Engineer: The target is a bacterial NifU family protein, or possibly one domain of it: MASPVEFVVEHFNEIVKPDGGSVELLGVEGAAVRVAYSPGVNEECETCVIRAEDLADMLRETLKQHDPSVEQVVVETPPE

The starting design is a 94-residue minibinder: NKLMEKMMLKIFVMNVFELILKKAKSPEHERSMLIKLILLLLKQLKDDPEAQKILNKLKDKLKNFVKMSEKEREELKEEIRDKFEDILEDHINQ

The predicted pose of the binder on its target:
């Protein structure tokens, strides 16, 4: 049975897939959730690809609705 | 458990919908994010033909979103919100 954190991360992964991106849960430590985010590419609208900072905010807001104990989200992106 | 997942899906979709409206910086950005959310729903609700029909109609309407007036865009966003709510409530009650 997927936890609320796993549920939210899996569905954000589905949201970024059309861009070729991915979101993966790295771990939960206390009130912090860590995810790996590979942004995709949208040549028609480069700004339509979710920025890592925006994903962190969206995850935090969304996770609070599913699991009120979550206080912060750390988003890791691959090096360029 | 299936009921829990359906309820979580509704909470997820409606929260993300509102976040898109709050954070988007242009009509093109709004359109792109709304289409992504519709694509998610089309996948999660594969076995619901009525939802598929409604969602595809909404996706088609979004083709002209950027060219719409501000008033027309606000009206479509409100239609999308109402349709998402109806679809997800029906999904929960199945």
């Amino acid at each position: 049975m997927a936890s609320p954190v796993e549920f939210v991360v899996e569905h954000f992964n589905e949201i970024v897939k059309p861009d070729g991106g991915s979101v993966e849960l790295l771990g939960v430590e206390g009130a912090a959730v860590r995810v790996a985010y590979s942004p995709g590419v949208n040549e028609e609208c480069e700004t339509c690809v979710i920025r890592a900072e925006d994903l962190a905010d969206m995850l935090r807001e969304t996770l609070k609705q599913h699991d009120p104990s979550v206080e912060q989200v750390v988003v890791e992106t691959p090096p360029e | 458990n299936k009921l829990m997942e359906k309820m979580m899906l509704k909470i997820f979709v409606m929260n993300v919908f509102e976040l898109i409206l709050k954070k988007a910086k242009s009509p093109e950005h709004e359109r792109s994010m709304l289409i992504k959310l519709i694509l998610l729903l089309l996948k999660q609700l594969k076995d619901d033909p009525e939802a598929q029909k409604i969602l595809n109609k909404l996706k088609d309407k979004l083709k002209n979103f950027v060219k719409m007036s501000e008033k027309e865009r606000e009206e479509l966003k409100e239609e999308i919100r109402d349709k998402f709510e109806d679809i997800l409530e029906d999904h929960i009650n199945q």

Where do they meet?

Analyst: The binder's first helix lies against a largely nonpolar target surface that includes Phe7, Val8, Phe12, Met58 and His66. Its second helix runs past the target's Glu14, Ile15 and Asp19 toward the loop holding Cys48. All structures here are computed, so every binding effect is a prediction, not a measurement. Each variant is compared with the parent sequence, the best design up to that point.

Engineer: What is the expected outcome of Asn1Ile with Ser32Tyr in the binder?

Analyst: Binding is likely impaired. Ile1 has no steady target contact. Ser32 rests against the target's Cys48, while the much larger tyrosine also reaches Asn42 and Val49 and hydrogen bonds to Asp19. The added contacts don't explain the decline.

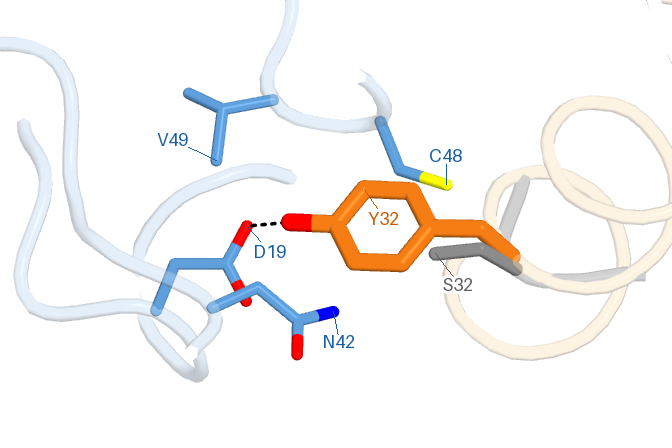
Ser32Tyr beside target Asp19, Asn42, Cys48 and Val49, with the old side chain gray, the new one orange and target residues blue. Dashes in these pictures mark polar contacts in a single prediction; the text counts only contacts that most of the models share.

Engineer: Are Leu39Trp and Lys43Leu likely to make the binder stickier?

Analyst: No, likely less sticky. Leu39 grazes the target's Pro18, and tryptophan finds no lasting partner. Leu43 still touches the target's Glu14 but cannot form lysine's salt bridge. That loss may outweigh any relief from removing a positive charge near target Lys17.

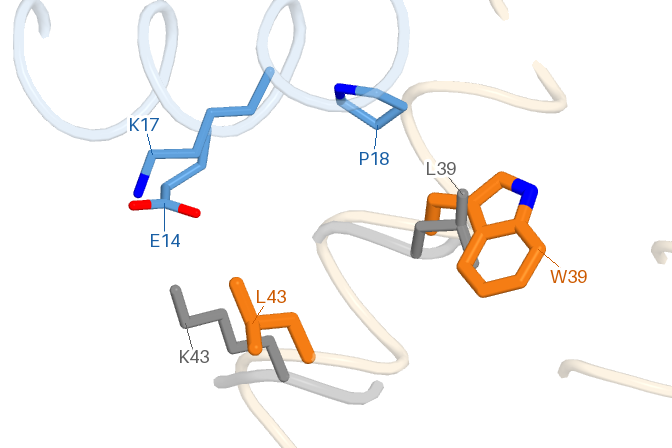
Lys43Leu and Leu39Trp with target Glu14, Lys17 and Pro18.

Engineer: With Lys23Met and Lys25Arg, would the complex be more or less stable?

Analyst: More stable, by prediction, and this becomes the parent sequence. Position 23, on the first helix, trades a salt bridge with target Asp57 for packing against Asp54 and Met58, a nonpolar neighbor that suits methionine. In the binder's loop, Arg25 remains near the target's like-charged Arg51, but now packs against it and forms a salt bridge with Asp54. Either mutation could contribute.

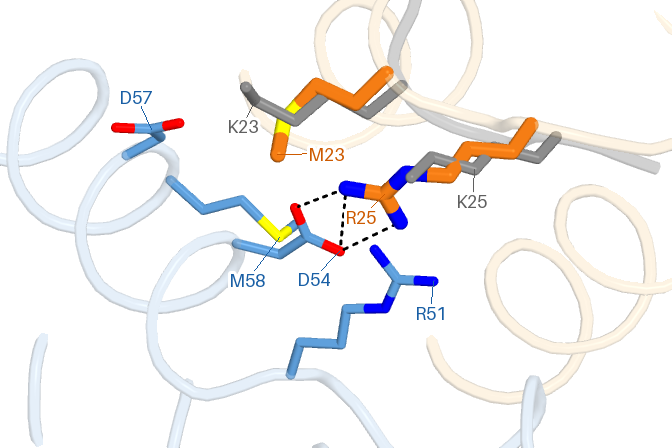
Lys23Met and Lys25Arg with target Arg51, Asp54, Asp57 and Met58.

Engineer: How would you summarize Phe12Ile with Glu28Asp?

Analyst: Reduced binding is predicted. The binder's Phe12 nestles among target Val8, His11, Phe12, Ile15, Thr62 and His66. Isoleucine reaches just Phe7, Val8 and His11, so it probably underfills the site. Asp28 only brushes the target's Cys45 and Cys48.

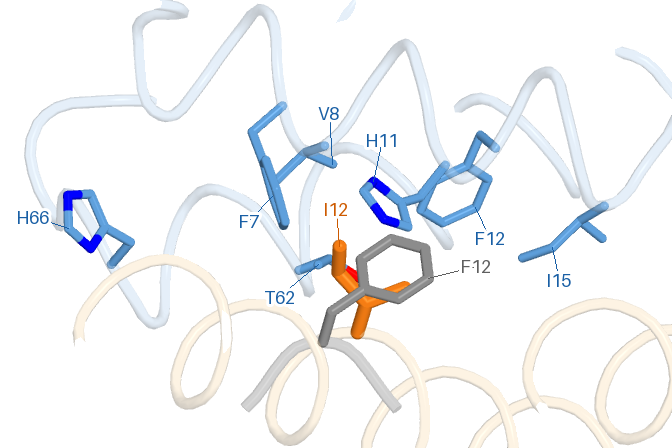
Phe12Ile among target Phe7, Val8, His11, Phe12, Ile15, Thr62 and His66.

Engineer: Would you keep or drop Met23Lys with Leu40Tyr?

Analyst: Drop it; predicted binding suffers badly. Lys23 regains the salt bridge to target Asp57 but leaves Asp54 and Met58. On the second helix, Tyr40 retains leucine's packing on target His11, Glu14 and Ile15 and adds a hydrogen bond to His11. The lost methionine packing is a plausible cause, though hydrogen bonds to target Thr62 and His66 also disappear.

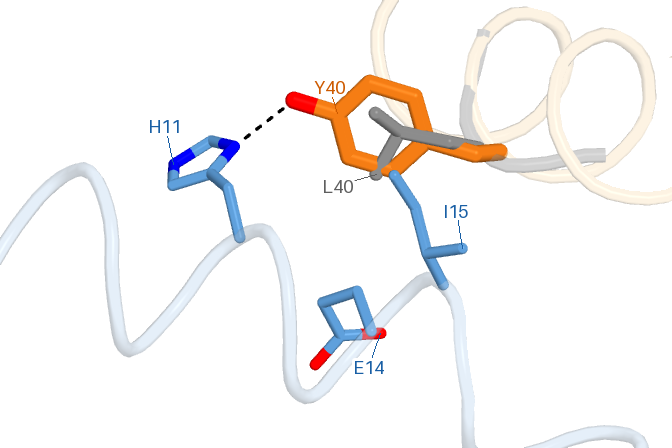
Leu40Tyr with target His11, Glu14 and Ile15.

Engineer: What should we expect from Leu9Trp with Asn15Asp?

Analyst: Likely weaker binding than the parent sequence. Trp9 settles against target Phe7 and His11, which leucine hardly reaches. Asp15 touches target Gln65 but loses asparagine's hydrogen bond to Thr62, and the binder's Met8 comes away from His66. A new negative charge may be unwelcome on this acidic target, though the bulky tryptophan could also be responsible.

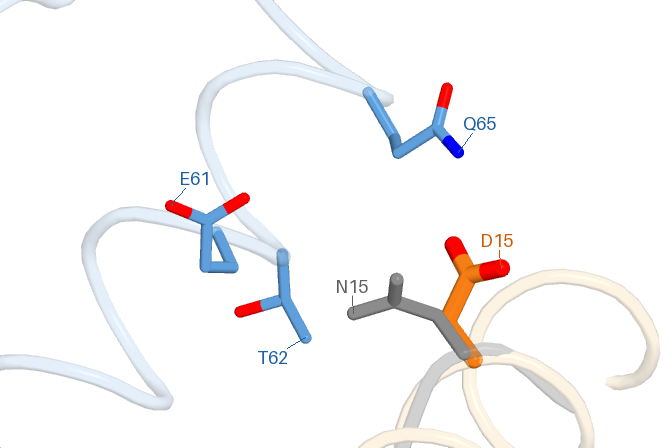
Asn15Asp with target Glu61, Thr62 and Gln65.

Engineer: Do Leu19Phe and Glu28Phe make it stickier?

Analyst: No, it is likely less sticky. Leu19, on the first helix, lies against target Met58 and Glu61. Phenylalanine keeps Met58 but exchanges Glu61 for Asp57, perhaps a poorer fit for a rigid ring. Phe28 gains contact with target Cys45, without rescuing the variant.

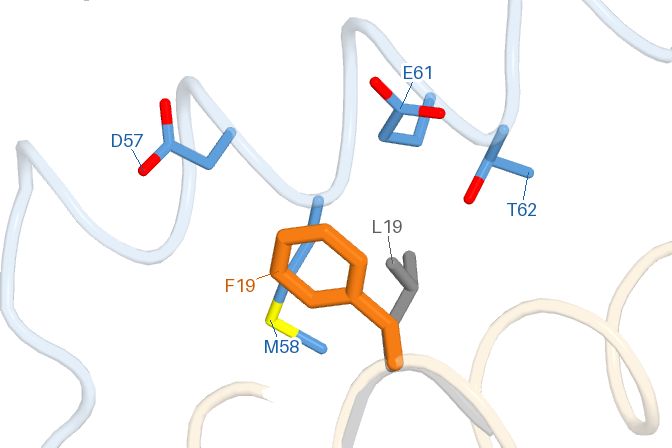
Leu19Phe with target Asp57, Met58, Glu61 and Thr62.

Engineer: How would Arg25Lys with Leu40Tyr affect the complex's stability?

Analyst: It is predicted to be about equally stable, so the parent sequence stays. Lys25 loses the salt bridge to target Asp54, and Tyr40 again hydrogen bonds to His11. Unless these effects cancel, both are tolerated. That points to Met23Lys as the main problem in the earlier Tyr40 variant.

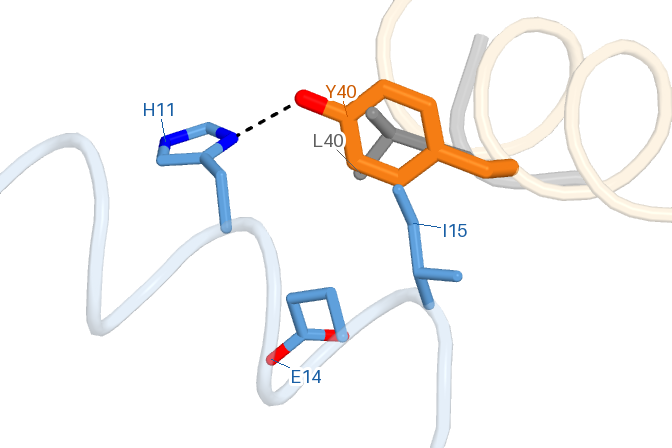
Leu40Tyr against target His11, Glu14 and Ile15.

Engineer: What is the binding consequence of Leu19Phe with Arg25Glu?

Analyst: The models indicate reduced binding. Phe19 again shifts from target Glu61 to Asp57. Glu25 forms a salt bridge with target Arg51 in place of arginine's with Asp54. Both Phe19 variants decline, which casts suspicion on the ring and leaves the charge reversal hard to judge.

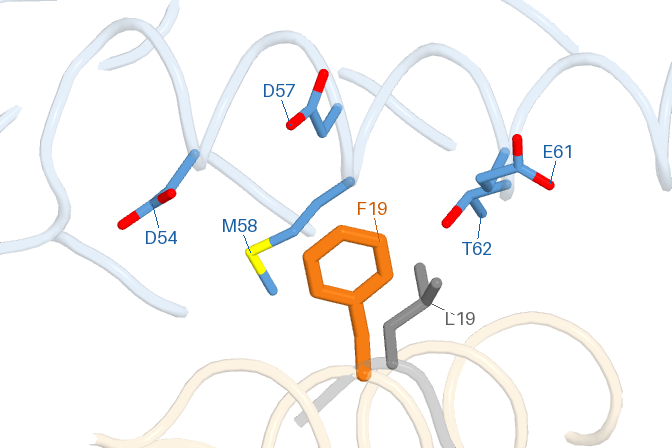
Leu19Phe with target Asp54, Asp57, Met58, Glu61 and Thr62.

Engineer: Keep or drop Ile11Tyr with Asn15Phe?

Analyst: Either way; predicted binding doesn't shift, and the parent sequence stands. On the first helix, Tyr11 leaves target His66 and hydrogen bonds to Gln65. Phe15 gives up the hydrogen bond to Thr62 but spreads across Glu61, Thr62 and Gln65. New contacts may offset the lost ones.

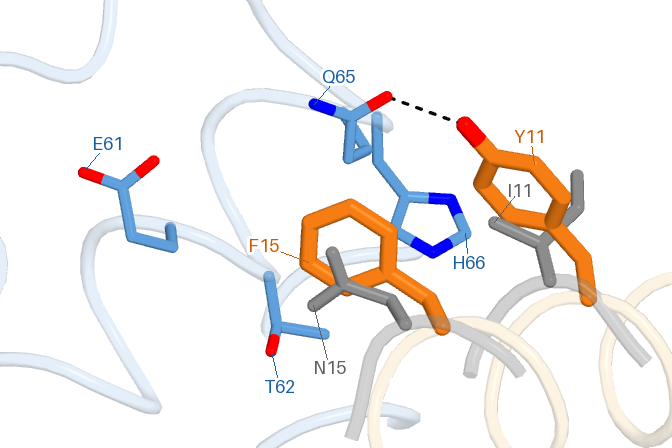
Asn15Phe and Ile11Tyr with target Glu61, Thr62, Gln65 and His66.

Engineer: What is the outlook for Met8Gln with Ser32Asn?

Analyst: Binding is likely comparable to the parent sequence. Gln8 keeps target Phe7 but loses methionine's contacts with Pro4 and His66, including a backbone hydrogen bond. Asn32 stays on target Cys48 and adds a hydrogen bond to Thr47. A modest polar side chain seems acceptable beside this loop.

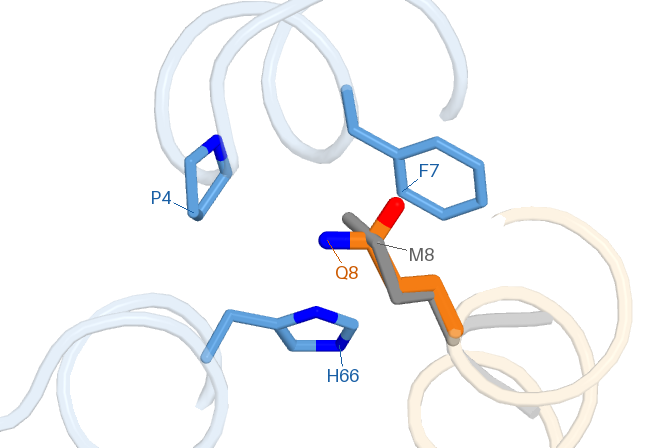
Met8Gln with target Pro4, Phe7 and His66.

Engineer: Would Glu28Asp with Met33His give a stickier binder?

Analyst: No, likely far less sticky. In the parent sequence, Met33 on the second helix packs against target Met58, while Glu28 has no steady partner. The variant has no reliably modeled binding arrangement, so its contacts can't be read. Asp28 appeared earlier without that collapse, suggesting that polar histidine is a poor substitute for flexible, nonpolar methionine.

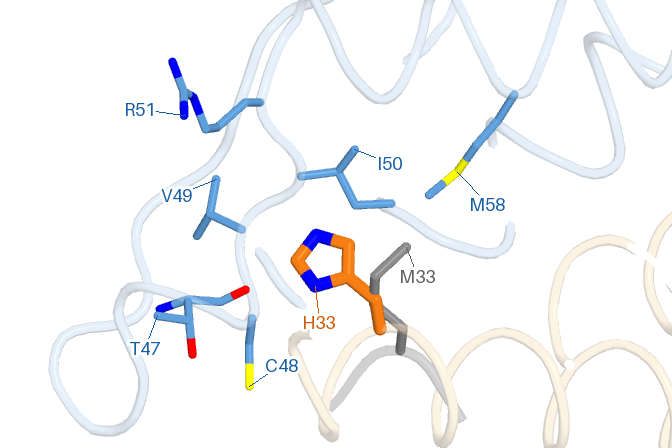
Met33His with target Thr47, Cys48, Val49, Ile50, Arg51 and Met58.

Engineer: Would Ile11Leu and His29Gln leave the complex more or less stable?

Analyst: More stable in the prediction, making this the new parent sequence. Leu11 keeps target His66 and also reaches Gln65. On the second helix, Gln29 preserves histidine's packing on target Thr47 and adds a hydrogen bond to its backbone. Leucine's different branching and glutamine's flexible amide may both improve the fit, even though the binder's Met8 loses His66.

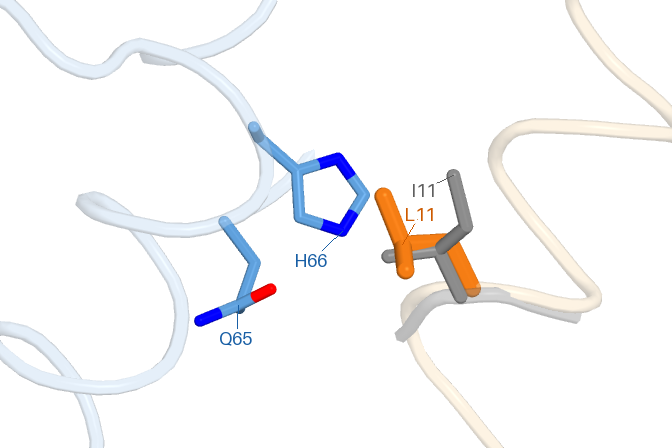
Ile11Leu with target Gln65 and His66.

Engineer: What do Glu5Arg and Gln44Asp mean for binding?

Analyst: It is expected to be unaltered, so neither is carried forward. Arg5 lies against target Phe7, which glutamate only skims. Asp44 replaces glutamine's packing on target His11 with a hydrogen bond. Both positions seem to be at the interface's edge, where water can accommodate a changed charge.

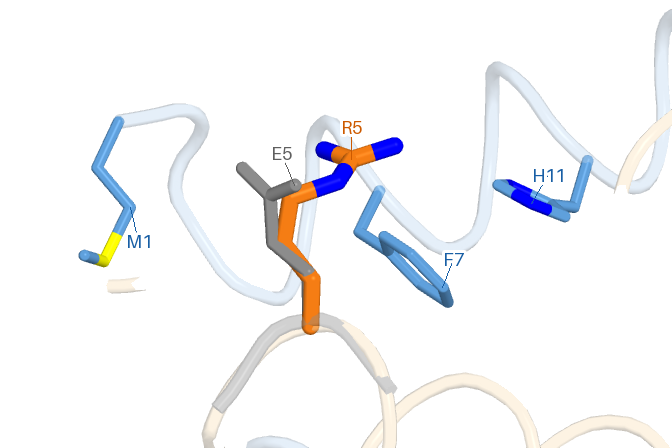
Glu5Arg with target Met1, Phe7 and His11.

Engineer: Is Asn15Thr with Ile35Thr one to keep or drop?

Analyst: Either would do; modeled binding holds level, and the parent sequence remains. Thr15 touches target Thr62 without asparagine's hydrogen bond, and position 35 has no steady target contact before or after. Together with the Phe15 variant, this suggests that the hydrogen bond is dispensable.

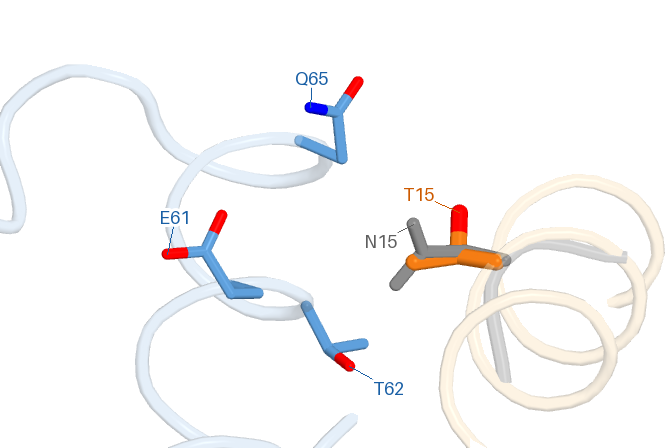
Asn15Thr with target Glu61, Thr62 and Gln65.

Engineer: What outcome is expected for Arg25Asn with Ser32Tyr?

Analyst: Binding is likely impaired. Asn25 loses the salt bridge to target Asp54 and finds no replacement. Tyr32 hydrogen bonds to target Asp19 and Asn42, but the binder's Lys36 loses its hydrogen bond to the Cys48 backbone. Both Tyr32 variants decline, so the ring may crowd this loop, though it is never changed alone.

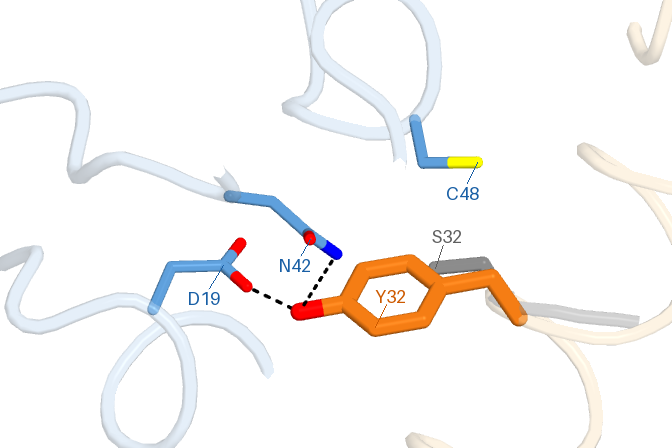
Ser32Tyr with target Asp19, Asn42 and Cys48.

Engineer: Are Leu9Met and Met23Leu likely to add stickiness?

Analyst: No, it is likely unchanged, and we stay with the parent sequence. Met9 makes firmer contact with target Phe7 and His11. Leu23 loses target Asp54 but holds Met58, which fits the idea that nonpolar packing there matters more than methionine itself.

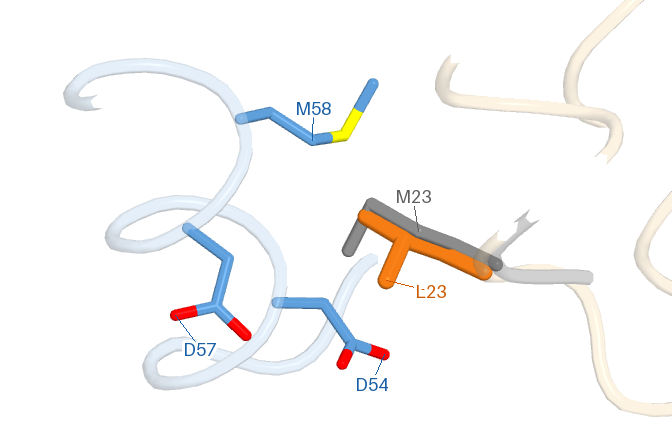
Met23Leu with target Asp54, Asp57 and Met58.

Engineer: And how stable would the complex be with Phe12Gln and Glu28Ile?

Analyst: Much less stable, according to the prediction. The binder's Gln12 hydrogen bonds to target His11 and the backbone of Val8, but loses the ring's contacts with Phe12 and Ile15. Position 28 only grazes target Cys45 and Cys48 with either side chain. The probable cause is that hydrogen bonds cannot replace an aromatic ring in this nonpolar site.

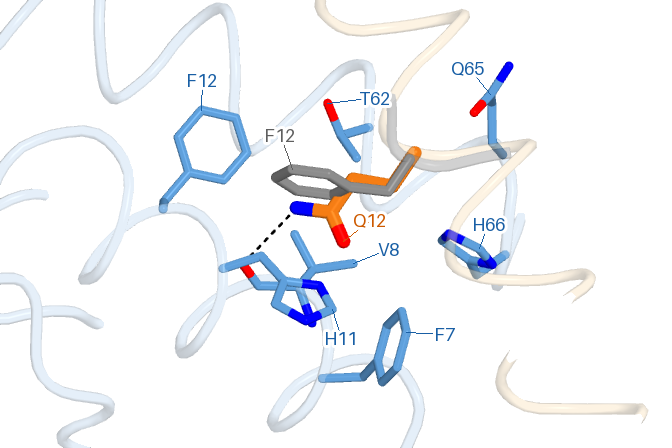
Phe12Gln among target Phe7, Val8, His11, Phe12, Thr62, Gln65 and His66.

Engineer: Which design is best overall?

Analyst: The one carrying Ile11Leu, Lys23Met, Lys25Arg and His29Gln. It is predicted to bind far better than the start, with a confidently modeled interface: NKLMEKMMLKLFVMNVFELILKMARSPEQERSMLIKLILLLLKQLKDDPEAQKILNKLKDKLKNFVKMSEKEREELKEEIRDKFEDILEDHINQ

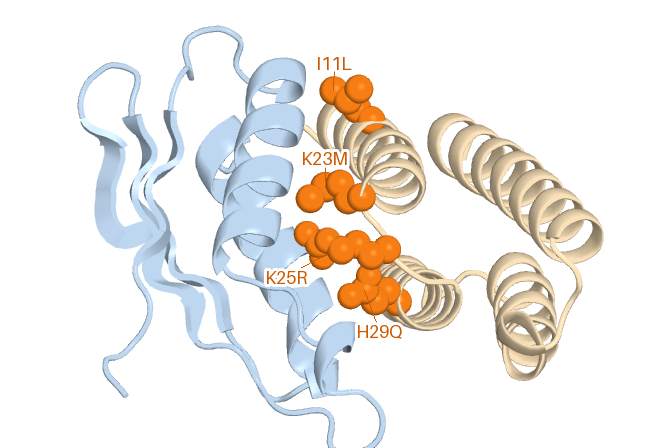
The final complex, with the target pale blue, the binder pale orange and side chains that differ from the start as orange spheres.

Engineer: What does this target want from a binder?

Analyst: The predictions favor a nonpolar center. The binder's Phe12 fills the site around target Val8, Phe12 and Ile15, while Leu19, Met33 and methionine or leucine at 23 gather around target Met58. Leu11 covers target Gln65 and His66, and Leu40 covers His11 and Ile15, where tyrosine also seems acceptable.

Around that center, they favor polar partners: the binder's Arg25 with target Asp54, Lys36 with Asp19, Lys43 with Glu14, and Gln29 with the Thr47 backbone. Lysine may also serve at 25, and serine or asparagine suits 32. Binder positions 5, 8, 35 and 44 look more forgiving, as does 15 with uncharged side chains.

They argue against a smaller or polar residue at binder position 12, lysine at 23, histidine at 33, and large rings at 19 or 32. Because the mutations come in pairs, each preference is an inference, and extra contacts alone do not ensure better predicted binding.